Researcher: The target is an SH3 domain-containing protein from Ktedonobacterales.

Target sequence: MNRPQADPRRTCHVTKDYQASSPDPISVEAYESFAVSEKRSAWEDNPAWIWVWCTDQRGKSGWMPKNIIHMDADTKVGMTSSAYNAIELTVTVGQKLTIEHEESGWYWCYDQLGNHGWVPISHVLILS

Starting minibinder: MKPPLSDEEFDRMLERMGKVLQKVIEKYGLGNAAASEEGRKALIATLKLSLKFYEEELKRRAAQ

The two are predicted to dock like this:
Amino acid sequence: MNRPQADPRRTCHVTKDYQASSPDPISVEAYESFAVSEKRSAWEDNPAWIWVWCTDQRGKSGWMPKNIIHMDADTKVGMTSSAYNAIELTVTVGQKLTIEHEESGWYWCYDQLGNHGWVPISHVLILS
Amino acid sequence: MKPPLSDEEFDRMLERMGKVLQKVIEKYGLGNAAASEEGRKALIATLKLSLKFYEEELKRRAAQ
């Protein structure tokens, strides 16, 4: 029996606590330029999940997925075609979240109070 | 290959690109004849990246 086509707003529950790392990180709108640094991190040592340390025009910094960054090599000016906010959610075991999309080992989620943020895929289990 | 933007989404992309360019111009004082080399380079890079997104979208629309 085929299930209905996947809804990008599937739900999950938290299986491991996570504490958000920064309260006001980089936040850019679509086509907004930002500074791209040389600092890289592979989430969970996965070479497909590369994050790049970037700084917006407010001077706020944070990790952005390499997959969404288009960069001018000479100036290290970056741009993305979608809005991006690096804010993370603080979550506790048993909490239910709604998933909006996935990127480089993390889910962009919102909680039952309407707060949005990134949560590691490894810290949740999909409910449906 | 992602699908092409709708006409409304395409218009919004162009509008947002214009607002971003305005912010770069304001941030670096680029209406001033003595504007910094850093500011001019930032404007040029922003224009180049925006043009790349625009051209990629035109290709997607032409392929449909």

Modeller: All structures and binding outcomes here are computed predictions, not measurements.

Researcher: Tell me what the binder mutation V20T does to affinity for the target.

Modeller: It raises predicted affinity, so this mutant becomes the running best. In the binder's first helix, V20 rests against target Y31 and E32. Threonine keeps the E32 contact and trades Y31 for a hydrogen bond to the backbone of target S33, while binder K23 meets target Q57. Threonine is about the size of valine, and its hydroxyl probably suits a spot with target backbone within reach.

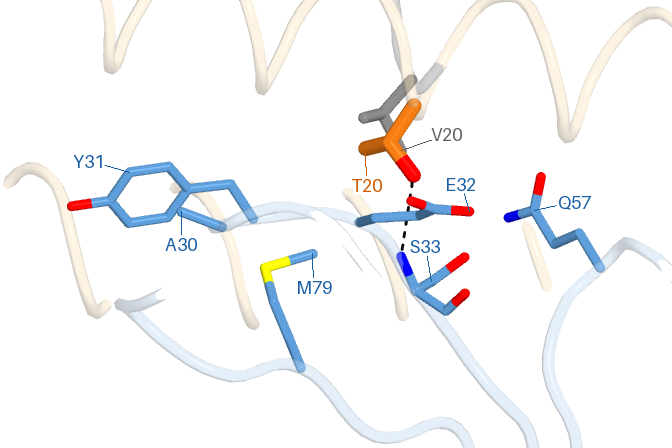
V20T beside target Y31, E32, S33 and Q57, with the old side chain gray, the new one orange and target residues blue. In every panel, a dashed line is a polar contact in that particular model; the text goes by what most predictions agree on, which may be fewer bonds.

Researcher: Is binding impaired by F53V?

Modeller: Yes, predicted binding is severely impaired. F53, in the binder's second helix, lies against target Y31, H70, M79, T80 and S81. With valine, the binder cannot be placed reliably, so its new contacts are unknown. The ring seems to bridge separate stretches of the target in a way that a small side chain cannot.

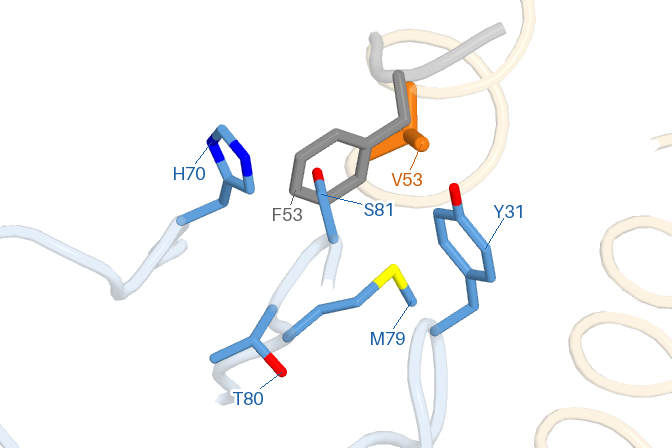
F53V with target Y31, H70, M79, T80 and S81.

Researcher: Any binding benefit from L49M?

Modeller: None. It's a large predicted liability. From the second helix, binder L49 nestles against the target's strands at H70, M71, V77, G78 and M79. Methionine retains H70, M71 and M79 but loses V77 and G78. Both side chains are hydrophobic, which suggests that leucine's branched shape matters here.

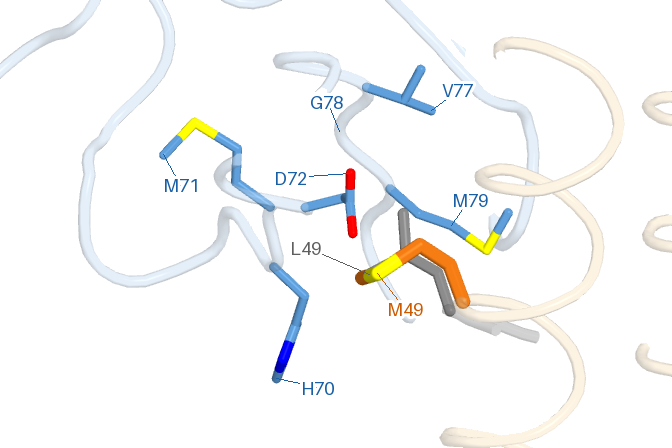
L49M against target H70, M71, V77, G78 and M79.

Researcher: Evaluate how M13H affects this binder compared with the running best.

Modeller: It is predicted to underperform by a wide margin. Binder M13, in the first helix, leans on target Y31. Histidine keeps that contact and adds a hydrogen bond to Y31, while binder T20 switches its backbone partner from target S33 to Y31. The added bond apparently cannot make up for replacing a flexible, nonpolar chain with a polar ring.

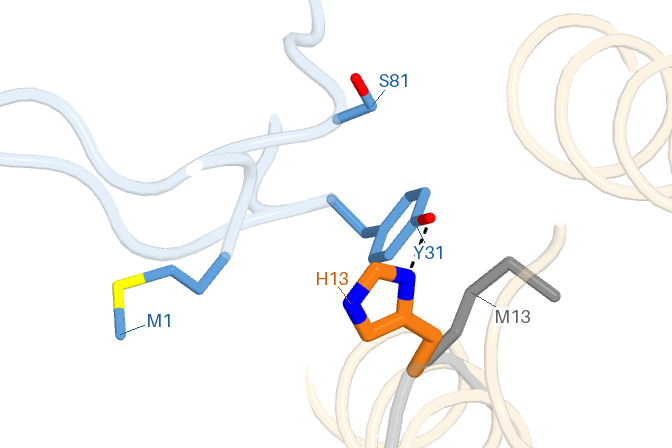
M13H with target M1, Y31 and S81.

Researcher: Tell me what M13F does to affinity.

Modeller: It lowers predicted affinity. Phenylalanine touches target Y31 just as methionine does, so the contacts alone don't explain the drop. A rigid ring may settle against the tyrosine less comfortably, even when it is nonpolar.

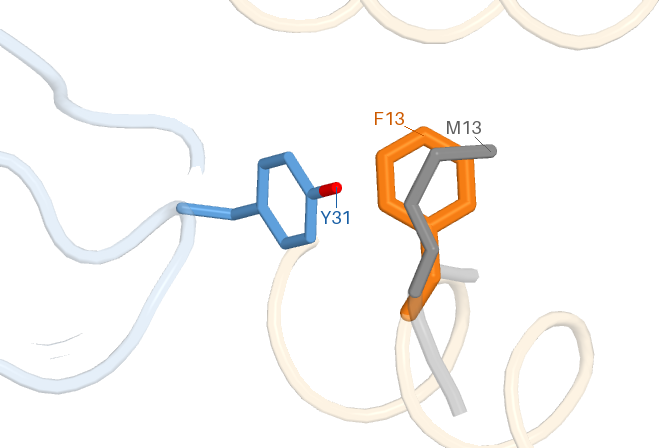
M13F next to target Y31.

Researcher: Is binding impaired by L49V?

Modeller: Yes, modelled binding is impaired. Valine keeps target H70, M71 and M79 and picks up D72, but like methionine it gives up V77 and G78. Among other shifts, binder K52 gains a hydrogen bond to the backbone of target M71, and binder K23 leaves target Q57. Valine is probably too short to fill the space that leucine occupies.

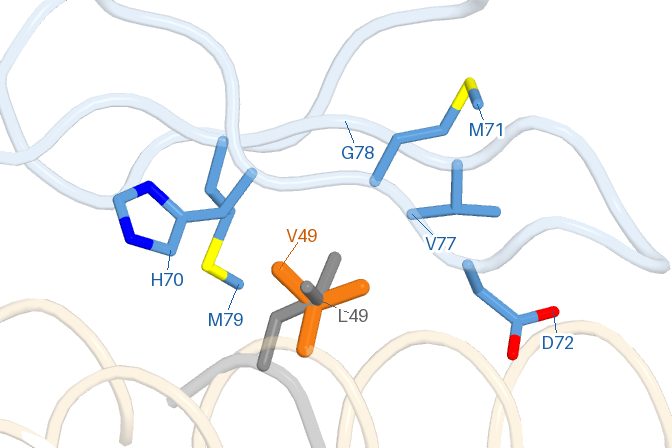
L49V among target H70, M71, D72, V77, G78 and M79.

Researcher: Any binding benefit from A45V?

Modeller: None, and the predicted cost is large. Binder A45, in the second helix, sits against target D72, T75 and V77, and valine has the same neighbours. That leaves the cause unclear, but the helix may lie so close to the target here that extra methyl groups crowd it. Valine is also less suited to helices than alanine.

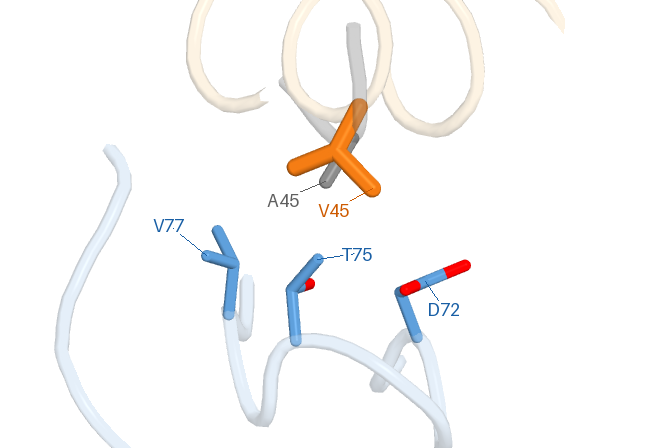
A45V facing target D72, T75 and V77.

Researcher: Evaluate K41Q against the running best.

Modeller: It probably matches it in predicted binding, so K41 stays. This lysine in the binder's second helix only grazes target D74 and T75, and glutamine just brushes T75. Despite the nearby aspartate, the positive charge appears to contribute little.

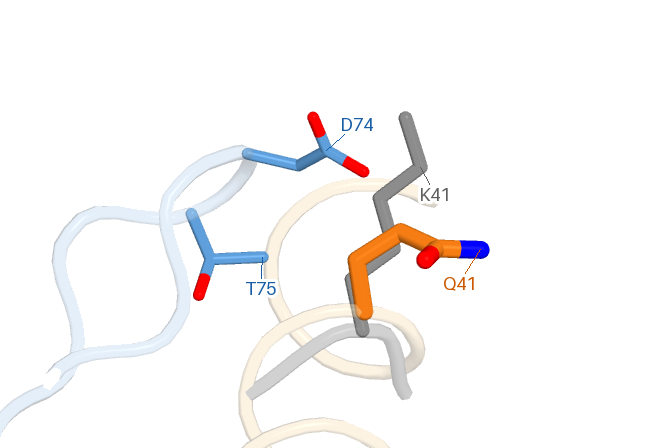
K41Q near target D74 and T75.

Researcher: Tell me what A45I/L49Y does to affinity for the target.

Modeller: It lowers predicted affinity sharply. Isoleucine keeps alanine's target neighbours, D72, T75 and V77. Tyrosine touches target H70, M71 and M79 and hydrogen-bonds to D72 and the M71 backbone, but loses V77 and G78. The blame can't be divided, though both mutations echo earlier losses, with more bulk at binder position 45 and a different shape at 49.

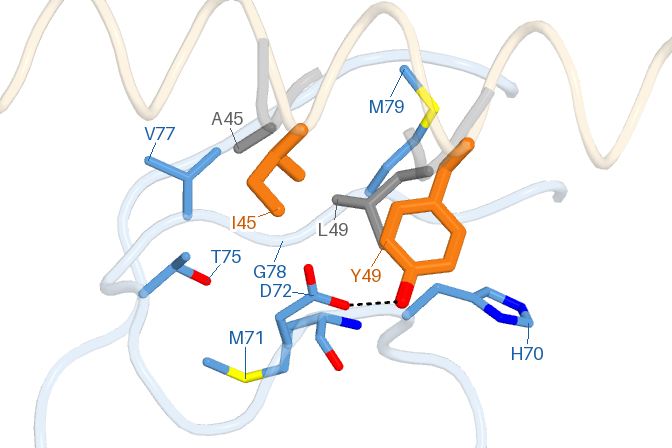
A45I/L49Y with target H70, M71, D72, T75, V77, G78 and M79.

Researcher: Is binding impaired by M13Y?

Modeller: Yes, heavily, according to the prediction. Tyrosine still lies against target Y31. Binder T20 exchanges its hydrogen bond to target S33 for bonds to the backbone of Y31 and E32, and binder K23 loses target Q57. As with histidine and phenylalanine, a ring seems a poor substitute for methionine's pliable chain.

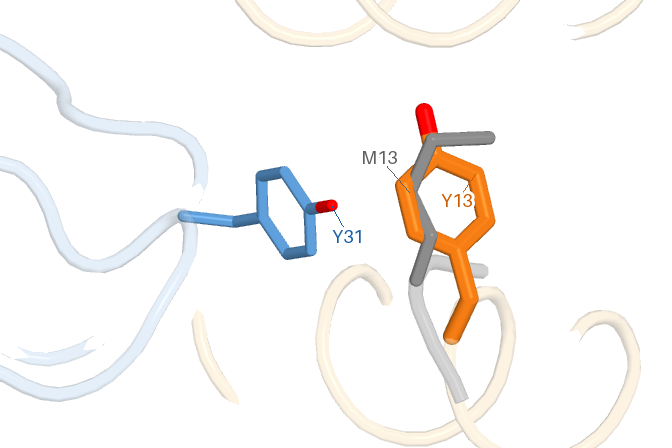
M13Y alongside target Y31.

Researcher: Any binding benefit from T46I?

Modeller: Yes, a predicted benefit, and V20T/T46I becomes the running best. In the binder's second helix, T46 only skims target S33, V77 and M79, whereas isoleucine makes firm contact with S33. Binder T20 also settles against S33 and moves its hydrogen bond to the backbone of target Y31, while binder K23 leaves target Q57. That bond also moves in losing mutants, so the likelier explanation is that a larger, nonpolar side chain fills a loosely occupied space.

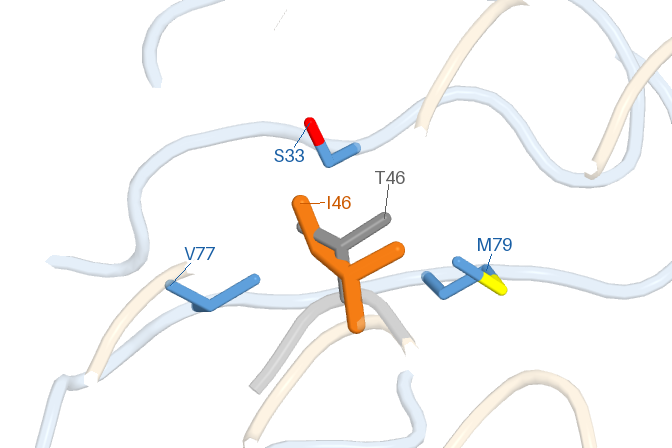
T46I with target S33, V77 and M79.

Researcher: Evaluate how S50W compares with the running best.

Modeller: It is expected to underperform badly. Binder S50, in the second helix, hardly reaches target M79. Tryptophan presses on M79 and hydrogen-bonds to the backbone of target Y31, and binder I46 now meets M79 too. These gains don't account for the result. Perhaps the bulky ring fits only at the price of strain.

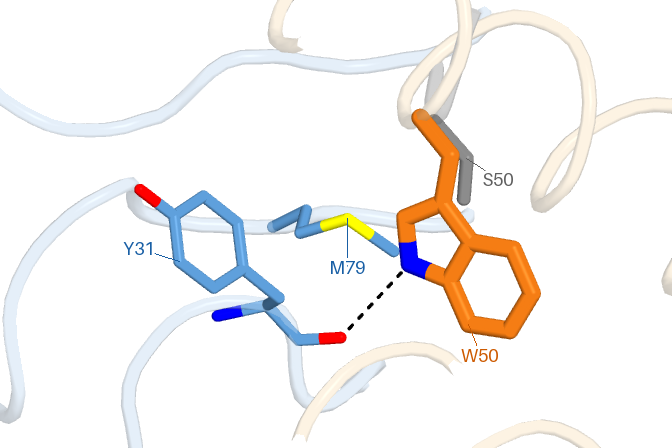
S50W beside target Y31 and M79.

Researcher: Tell me what A42E/K52F does to affinity.

Modeller: It raises computed affinity, and both mutations join the running best. Both lie in the binder's second helix, where A42 has only a glancing contact with target T75, and K52 with target H70. Glutamate now reaches target V77, presumably with the nonpolar stem of its side chain, and phenylalanine rests against H70, a plausible pairing of rings. Neither mutation appears alone, so neither can take the credit.

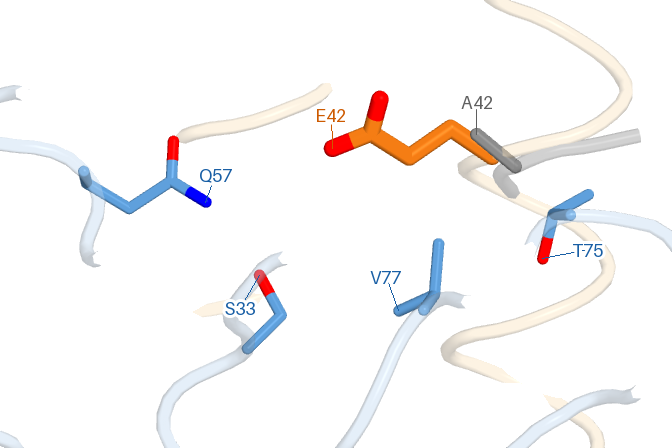
A42E with target S33, Q57, T75 and V77.

Researcher: Is binding impaired by M13F on this new background?

Modeller: Yes, and this time the predicted loss is large. Phenylalanine again keeps target Y31. Binder M17 gains target M79, but binder T20 loses target E32 and binder L49 loses target G78. The ring may nudge both helices away from their preferred fit.

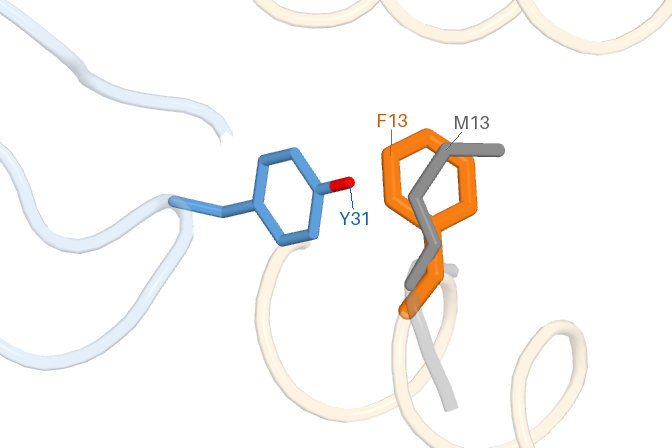
M13F shown with target Y31.

Researcher: Any binding benefit from R16M?

Modeller: No benefit and no harm are predicted, so R16 stays. In the running best, this first-helix arginine touches target A30 and Y31. Methionine touches target E29 and Y31, while binder E42 slips off target V77. A long side chain beside Y31 seems to serve with or without a charge.

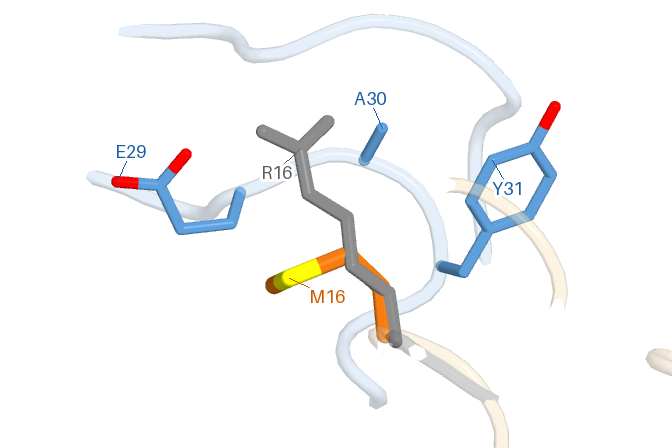
R16M near target E29, A30 and Y31.

Researcher: Evaluate M13Q against the running best.

Modeller: Its predicted binding falls far short. Glutamine maintains the contact with target Y31, while binder T20 loses target E32. Glutamine is flexible and similar to methionine in length, but polar. Taken with the ring substitutions, this suggests that binder position 13 needs both flexibility and nonpolar character.

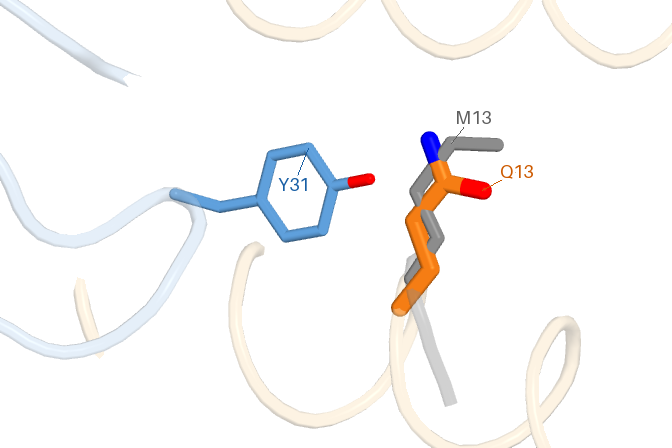
M13Q beside target Y31.

Researcher: Tell me what L49I/F53A does to affinity.

Modeller: It greatly lowers modelled affinity. Isoleucine holds target H70, M71 and M79 but misses V77 and G78. Alanine keeps only target Y31, giving up the ring's contacts with H70, M79, T80 and S81. Binder R16 also loses target Y31, and binder F52 loses target H70. The effects can't be separated, but both mutations probably erode the hydrophobic centre of the interface.

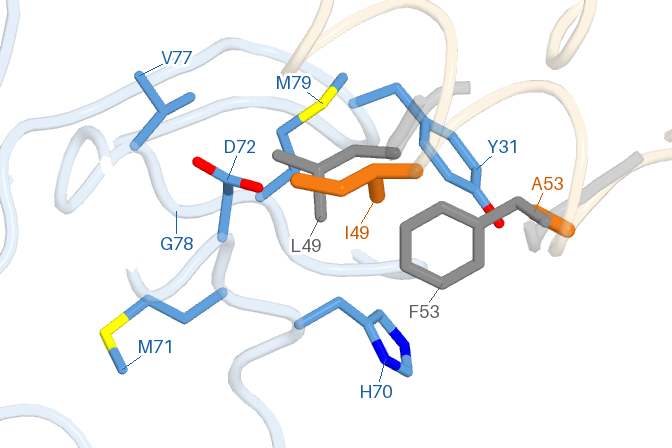
L49I/F53A with target Y31, H70, M71, V77, G78 and M79.

Researcher: Is binding impaired by P4A?

Modeller: No, predicted binding is preserved, and with no gain P4 stays. It lies in a binder loop where neither proline nor alanine makes lasting contact with the target, which probably explains the indifference.

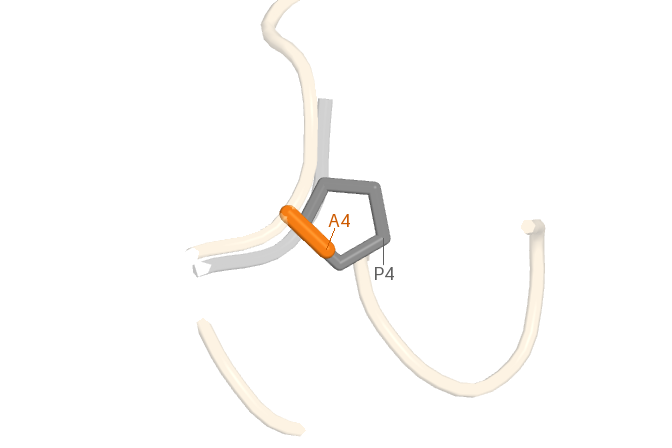
P4A, with no target residue close enough to be drawn.

Researcher: Which design is best overall?

Modeller: The V20T/A42E/T46I/K52F mutant, which is predicted to bind far better than the starting design and has a confidently modelled interface.

Its sequence is: MKPPLSDEEFDRMLERMGKTLQKVIEKYGLGNAAASEEGRKELIAILKLSLFFYEEELKRRAAQ

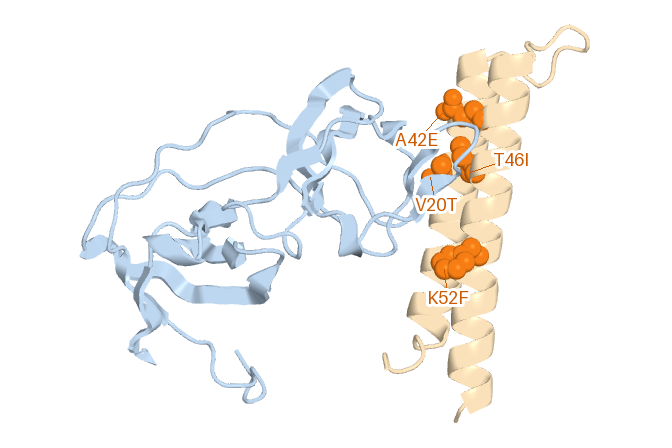
The whole final complex, with the target pale blue, the binder pale orange and the V20T/A42E/T46I/K52F side chains as orange spheres.

Researcher: What does this target want from a binder?

Modeller: The predictions favor a closely fitted, largely hydrophobic face on the binder's second helix. They prefer leucine at 49, the only residue tried there that reaches target V77 and G78, and phenylalanine at 53, spanning target Y31, H70 and M79 through S81. Binder position 45 does best as a small alanine against target D72, T75 and V77.

On the first helix, binder M13, R16 and M17 gather around target Y31. Flexible, nonpolar methionine is favored at 13, while 16 accepts arginine or methionine. At 20, the preference is for threonine, a small side chain that can hydrogen-bond to the target backbone.

The other predicted gains come where contact is initially slight, with binder I46 against target S33 and, as a pair, binder E42 and F52 against target V77 and H70. The predictions argue against rings or polar residues at binder position 13, added bulk at 45, reshaping 49, tryptophan at 50 and shrinking 53, even when the replacement brings a new hydrogen bond.